Designing a minibinder for a ribosomal-protein-alanine N-acetyltransferase

How do you grip a surface where charged side chains sit among aromatic and aliphatic ones? Covering nonpolar groups usually pays, but stripping water from a charge costs energy. That is the problem posed by this site on ribosomal-protein-alanine N-acetyltransferase from Bacillales.

Target sequence: MAAMFSFDAFPRLETDRFILRKTEERDIADLYELYSDPEVVKYTPLHPLIDLDEARQEMNWHLEIFEQQVGIRWVIEDKASEKIIGTCGFLHYVKEYARTELGYDLAPAYWRCGIMSEVAVPIIAFGFNRMHLHCIEAKVDAANAASIGLLAKLGFKPASELKEYEFEKGQYIELLHFSMLRKEYRQLRFL

Starting minibinder, 65 residues: MSKAEKLVAALESLPPEDLDLETVSRLFNKYFGGDPDVYIRIREFPKSGKYEATVFIGRYLLERV

Backbone model:
């Protein structure tokens, strides 16, 4: 019988180029480098980090959402450089409804290299096959064309007539909603 | 009360017809306008015309209204 997923042990995943794993103390310097870049946080409510203590808070957030069983956020370790180049995973997991939200951040040097597709595919598969999710959602700043394109490439569809906004950094932004249903995911696998 | 609790109380005291994007934003700025790490997410429900507001610090939920 296939092992049921539980929040007892953080799931490690691997692709050709990347290790997807739980964050550790040794990652703090790389997390600082990642999130201190204005381009990484451009379409997020986060300000660029100003010190290592704020990077530790980001690490602690990864650990806390897993401990509280409301999320799984993998760090993306590049096998070639051994650096953390981004993060990807689930947040706002609701077990009762088998529903979660996908979120990710990637260093600009790695944009447009197929990296988020390579990382997101096994994470989405983990969600549907090991966590038995019915739905994975994503929320994207309407101005973030790269993320909108990625979600479309992954097979996400526009999902909501709900209007959602953030007031952040002194500005309103519109959040677009996307989703992938379990049955849509299974259809994609047969193509 | 915390700033988040004061904001929630102010929002909850409004009549539903006065609860809109501009009013929520103004009250948010009154309590948090000088804090760069705090933001608010506002959800509009088109059929009812109602709003839901959630206050965050960084990655963390502070309050939901």
């Amino acid at each position: 019988m296939a092992a049921m997923f539980s929040f007892d042990a953080f799931p490690r995943l691997e692709t050709d180029r990347f290790i997807l794993r739980k964050t550790e103390e040794r990652d703090i310097a790389d997390l600082y480098e990642l999130y201190s870049d204005p381009e990484v946080v451009k379409y997020t409510p986060l300000h660029p980090l100003i010190d290592l203590d704020e990077a530790r808070q980001e690490m602690n957030w990864h650990l806390e959402i897993f401990e509280q069983q409301v999320g799984i956020r993998w760090v993306i370790e590049d096998k070639a450089s051994e650096k953390i180049i981004g993060t990807c995973g689930f947040l706002h997991y609701v077990k009762e409804y088998a529903r979660t939200e996908l979120g990710y951040d990637l260093a600009p040097a790695y944009w447009r290299c197929g990296i988020m597709s390579e990382v997101a595919v096994p994470i989405i598969a983990f969600g549907f096959n090991r966590m038995h999710l019915h739905c994975i959602e994503a929320k994207v700043d309407a101005a973030n064309a790269a993320s909108i394109g990625l979600l479309a490439k992954l097979g996400f569809k526009p999902a909501s007539e709900l209007k959602e906004y953030e007031f952040e950094k002194g500005q309103y932004i519109e959040l677009l909603h996307f989703s992938m249903l379990r049955k849509e995911y299974r259809q994609l696998r047969f193509l | 009360m915390s700033k988040a609790e004061k904001l929630v109380a102010a929002l909850e005291s409004l009549p539903p017809e006065d609860l809109d994007l501009e009013t929520v934003s103004r009250l948010f700025n009154k309590y948090f306008g000088g804090d760069p790490d705090v933001y608010i997410r506002i959800r509009e429900f088109p059929k009812s015309g109602k709003y839901e507001a959630t206050v965050f610090i960084g990655r963390y939920l502070l309050e939901r209204v």

All structures and binding effects here are computed, not measured, and may be mistaken. Every mutation is in the binder, and each variant is compared with the parent, the best design so far.

1. How would you describe the impact of R43L on binding? Prediction: Negligible, most likely. Leucine removes a charge from the binder's first strand, but neither design docks convincingly, so there are no contacts to compare. The parent stays.

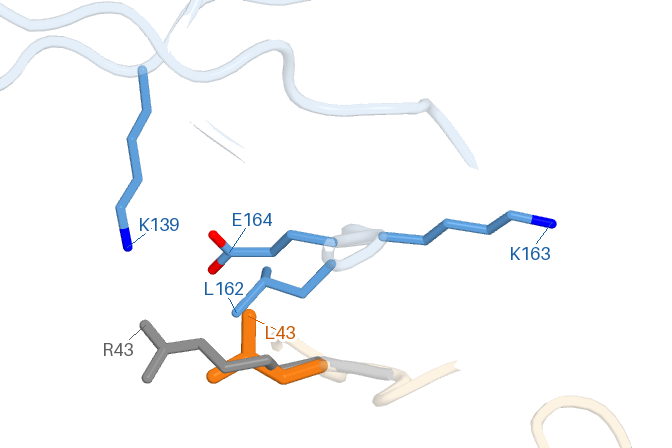
R43L near target K139, L162 and E164, with the old side chain gray, the new one orange and target residues blue. Throughout, dashed lines are the polar contacts of just the one model drawn; the text follows the consensus of the predictions, so the two can differ.

2. Claim: the S25A, D37N, E44I variant binds better than the parent. Agree or disagree? Prediction: Agree, it binds better. A defined pose appears. In helix 2, A25 rests against target F167 and Y172, while loop residue N37 grazes target H47. In strand 1, I44 pairs backbones with target K163 and touches target Y165. Losing acidic groups may suit this glutamate-rich site, though no mutation is tested alone. All three carry forward.

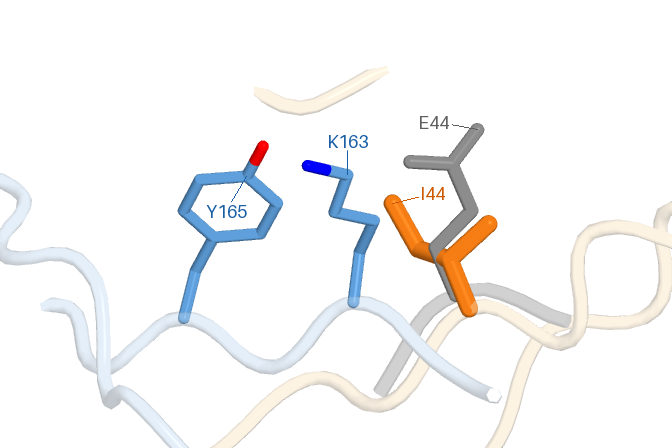
E44I beside target K163 and Y165.

3. Do L21M, P36E and Y39T strengthen or weaken the complex? Prediction: Neither, so the parent stays. In helix 2, M21 keeps target Y172 but loses Y165. In strand 1, T39 keeps target E166 and E168 but loses P45. Loop position 36 still hydrogen-bonds to target H47 through its backbone, which may explain its tolerance.

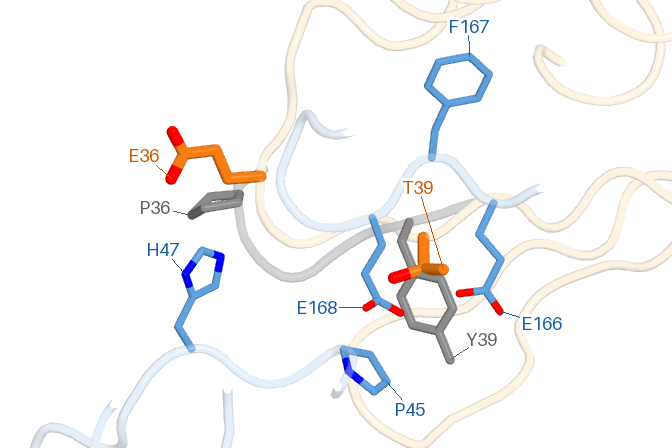
Y39T and P36E near target P45, H47, E166 and E168.

4. Where does the P36R variant stand relative to the parent in binding? Prediction: Far ahead, and it becomes the parent. Proline offers only a backbone hydrogen bond. Arginine lies against target H47 and I50, hydrogen-bonds to the target's P48 backbone and forms a salt bridge with target E54. Its reach and charge probably anchor the loop, where binder N37 now engages target L46 and H47.

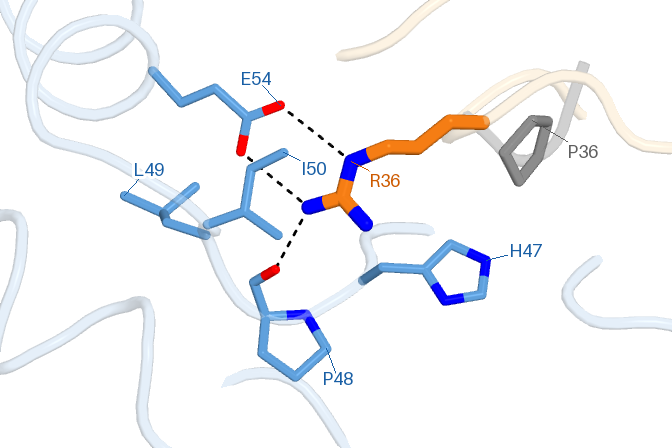
P36R beside target H47, P48, I50 and E54.

5. What impact do L21M, R36I and Y60L have on binding? Prediction: Strongly negative, most likely, so the parent stays. No reliable pose remains. Isoleucine cannot replace the salt bridge to target E54. In strand 3, Y60 touches target W61 and hydrogen-bonds to target E64, a bond leucine's side chain cannot make. Since variant 3 tolerates L21M, the other two are likelier causes.

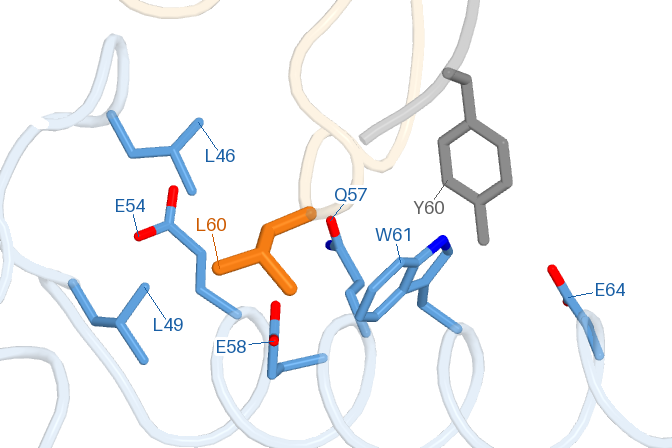
Y60L, overlaid on the parent's pose, near target W61 and E64.

6. Claim: Y39Q, I42P and R43M improve binding. Agree or disagree? Prediction: Disagree; the variant binds far worse and is dropped. Docking becomes uncertain. Binder I42 pairs backbones with target Y165, and proline, lacking an amide hydrogen, could disrupt that pairing. Methionine also forfeits R43's salt bridge to target E164, and glutamine removes the ring against target P45.

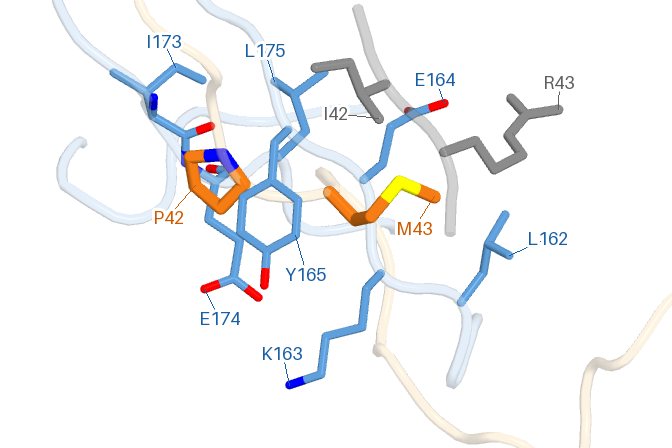
R43M and I42P, overlaid on the parent's pose, near target L162, E164 and Y165.

7. Do F28A, I42M and I44E strengthen or weaken the complex? Prediction: They strengthen it, and all carry forward. In helix 2, the smaller A28 still touches target F167. Position 42 shifts its packing from target Y172 to Y165, and the restored E44 lies against target K163, perhaps helped by their opposite charges. Both keep their backbone pairing. Credit cannot be divided, but I44 appears dispensable.

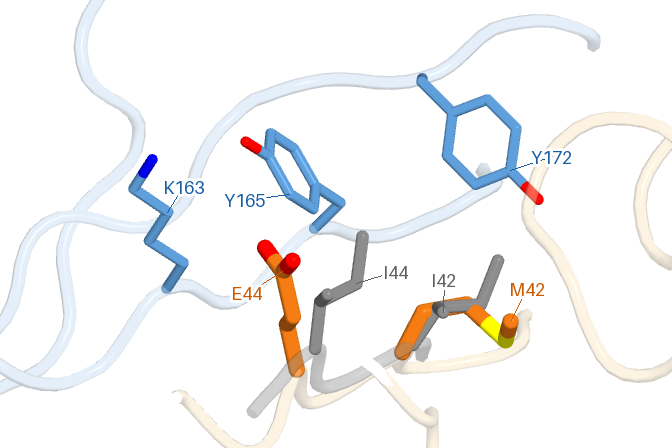
I42M and I44E beside target K163, Y165 and Y172.

8. Where does the A28T, I40M, M42R variant stand in binding? Prediction: Far behind the parent, which stays. It finds no settled pose. Binder positions 40 and 42 pair backbones with target F167 and Y165, and A28 touches that same F167. A charge or reshaped side chains may fit poorly around these rings.

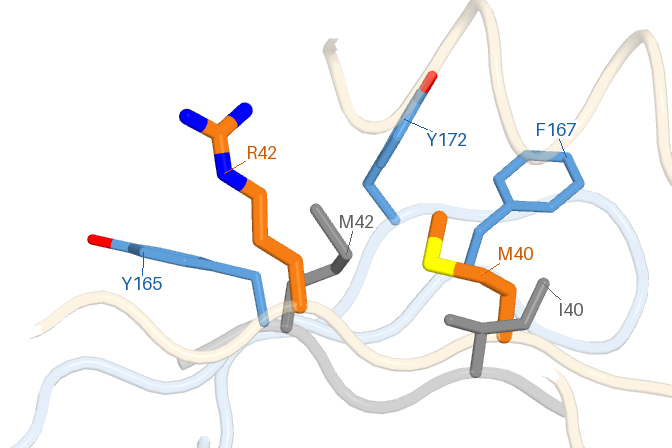
M42R and I40M near target Y165, F167 and Y172.

9. How would you describe the impact of A25T, I40V and R41A on binding? Prediction: Strongly negative, most likely; none is kept. The pose is no longer dependable. Alanine gives up R41's salt bridge to target E166 and its packing against target E164 and L175. That is a plausible cause, though both other mutations could disturb the fit around target F167.

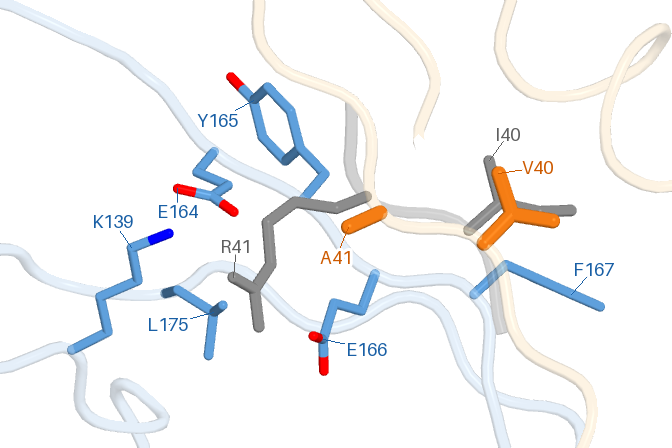
R41A and I40V near target E164, E166, F167 and L175.

10. Claim: the A25I, I40Y, M42N variant outbinds the parent. Agree or disagree? Prediction: Disagree; it binds far worse and is set aside. No clear arrangement emerges. Larger residues at binder positions 25 and 40 may crowd target F167, while asparagine is generally a poor strand former.

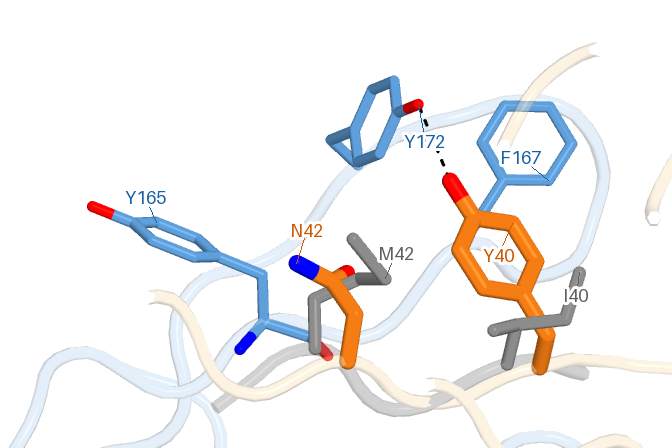
M42N and I40Y near target Y165, F167 and Y172.

11. Do L21V, N37E and R41G strengthen or weaken the complex? Prediction: They weaken it greatly, so the parent stays. The binder has no trustworthy placement. Glycine removes the salt bridge to target E166 and may loosen the strand. Valine shortens the side chain facing target Y165 and Y172, and glutamate puts a charge beside target L46.

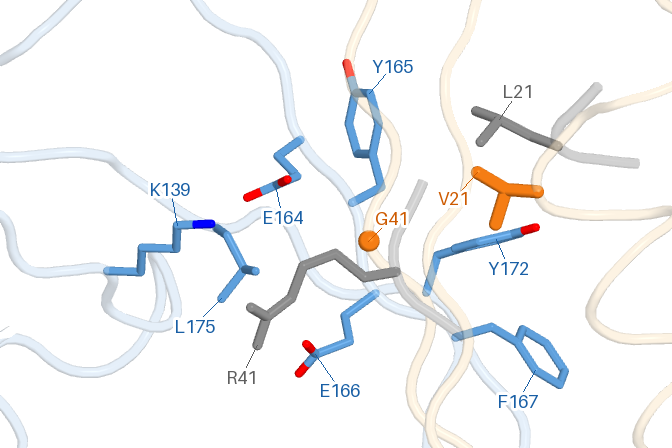
R41G and L21V, overlaid on the parent's pose, near target Y165, E166 and Y172.

12. Where does the K3R, F32L, Y51W variant stand in binding? Prediction: Ahead of the parent, which it replaces. In strand 2, Y51 only brushes target Y165, whereas the broader tryptophan ring settles against it. Binder I40 also regains packing with target F167. Helical positions 3 and 32 make no lasting target contact, so W51 is the natural explanation, although their indirect effects cannot be excluded.

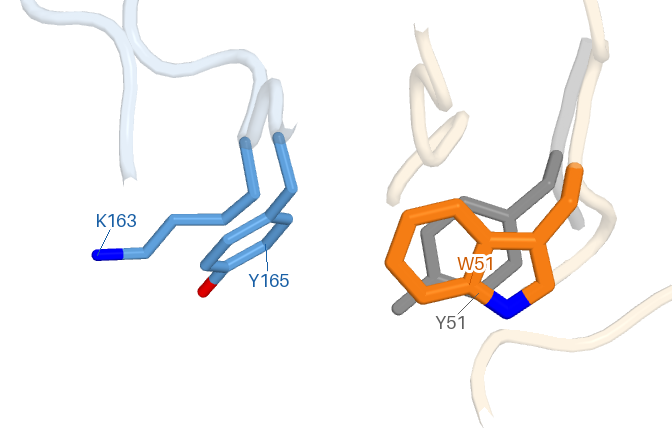
Y51W beside target K163 and Y165.

13. What impact do D20Q, L21K and A28M have on binding? Prediction: Strongly negative, most likely; the parent stays. Loop position 20 still skims target Y172, and M28 still meets target F167. K21, however, leaves target Y165 and Y172 for F167, and binder A25 and I40 lose packing. New contacts form nearby but apparently do not compensate.

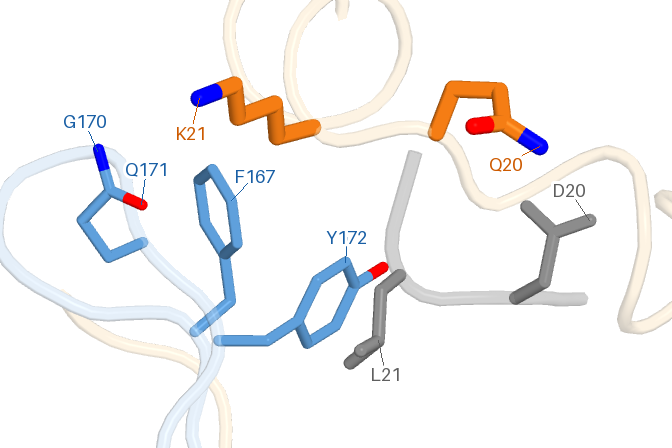
L21K and D20Q near target F167 and Y172, with the parent overlaid on the variant's pose.

14. Claim: L21P makes a better binder. Agree or disagree? Prediction: Disagree; it binds worse and is not kept. Proline retains the packing and backbone hydrogen bond with target Y172 but loses target Y165. M21 loses that contact in variant 3 without net harm, so contacts alone do not explain this. Proline's constrained backbone may matter.

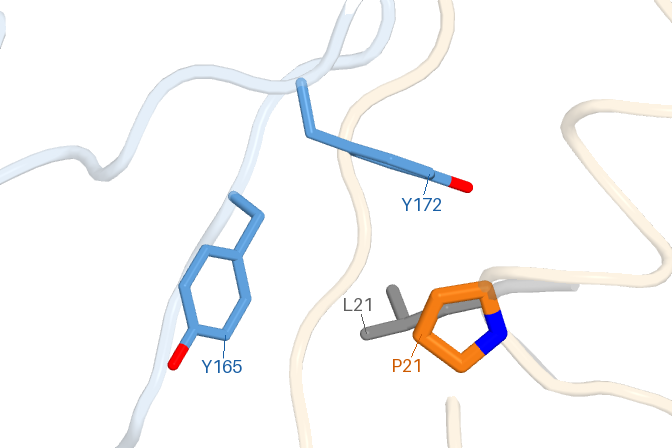
L21P beside target Y165 and Y172.

15. Do A25M, Y39R and R59Y strengthen or weaken the complex? Prediction: They weaken it sharply, and the parent stays. No convincing pose survives. In the parent, loop residue R59 forms salt bridges with target E58 and D105 and leans on target W61. Tyrosine cannot supply that charge, though bulk at binder position 25 or the lost ring at 39 may contribute.

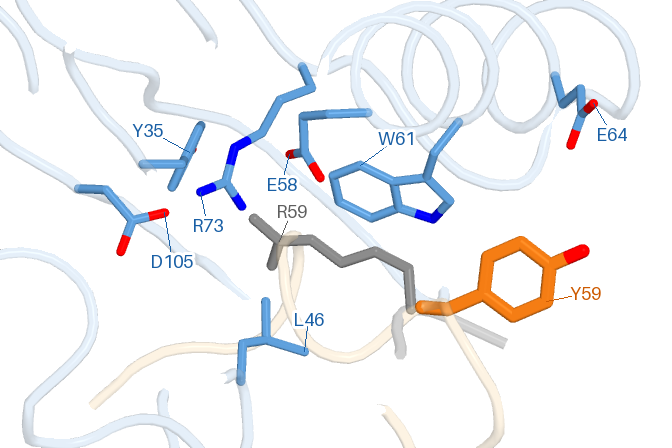
R59Y, overlaid on the parent's pose, near target E58, W61 and D105.

16. Where does the Y39N, I40F, M42F variant stand in binding? Prediction: Far behind the parent, so it is discarded. Its placement is unresolved. Asparagine removes the ring lying against target P45, E166 and E168, and the phenylalanines may obstruct backbone pairing with target F167 and Y165.

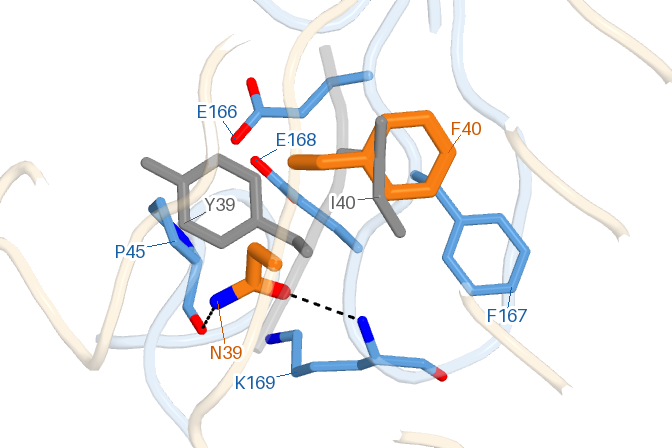
Y39N and I40F near target P45, E166, F167 and E168.

17. How would you describe the impact of L21R, R36W and R59F on binding? Prediction: Strongly negative, most likely; none carries forward. The variant does not dock reliably. Neutral rings cannot reproduce the salt bridges to target E54, E58 and D105, while R21 brings charge to a nonpolar contact with target Y165 and Y172. Any of these could be responsible.

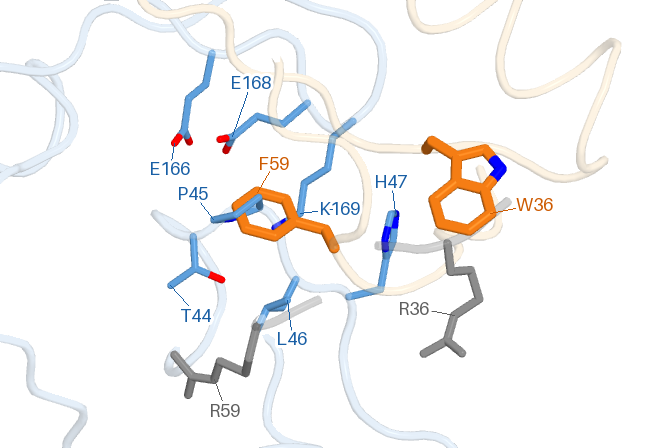
R59F and R36W, overlaid on the parent's pose, with target P45, L46, H47 and E168.

18. Claim: the R59P variant binds better than the parent. Agree or disagree? Prediction: Disagree; it binds far worse, and the parent stays. Proline loses the contacts with target E58, D105 and W61. The binder shifts, and its N37 and Y60 lose hydrogen bonds too. This lone mutation suggests that position 59 steadies the wider interface, through arginine's contacts, the loop's shape or both.

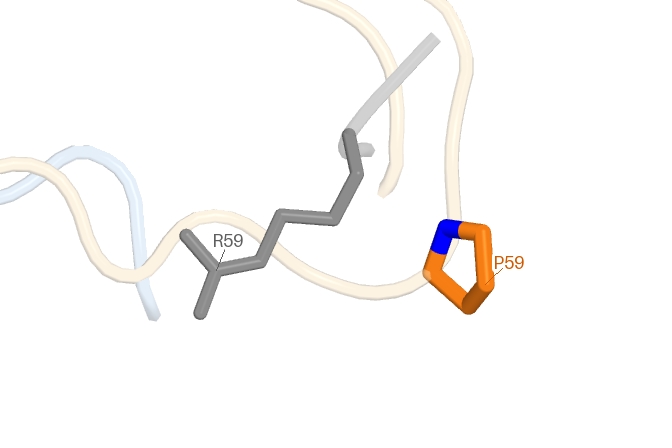
R59P, with the parent overlaid on the variant's pose.

The best design overall is variant 12, predicted to bind far better than the start: MSRAEKLVAALESLPPEDLDLETVARLANKYLGGDRNVYIRMREFPKSGKWEATVFIGRYLLERV

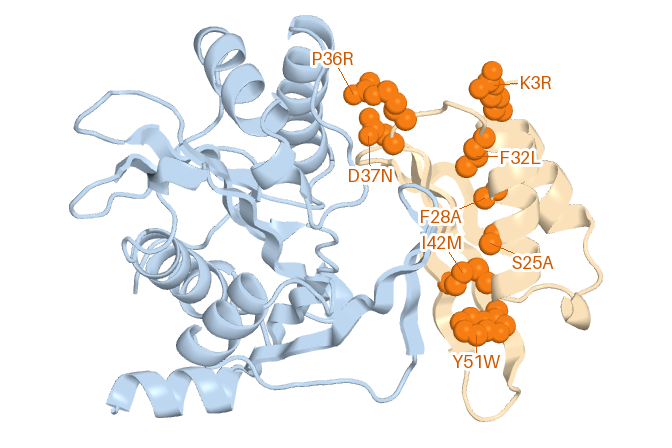
The final complex, with the target pale blue, the binder pale orange and side chains that differ from the start as orange spheres.

So what does this target want? The predictions favor a binder strand whose positions 40, 42 and 44 pair backbones with target F167, Y165 and K163. Around it, they favor nonpolar cover for target Y165, F167 and Y172: leucine at 21, small alanines at 25 and 28, isoleucine at 40 and tryptophan at 51.

They also favor arginines facing the target's acids. Single mutations support binder R36, opposite target E54, and binder R59, opposite target E58 and D105. Support for binder R41 and R43, and for the hydrogen-bonding N37 and Y60, rests on modelled contacts and combined mutations. The predictions argue against removing those arginines or placing proline at 21 or 59. More tentatively, they disfavor proline in the pairing strand, positive charge at 21 or 42, and extra bulk at 25 or 40.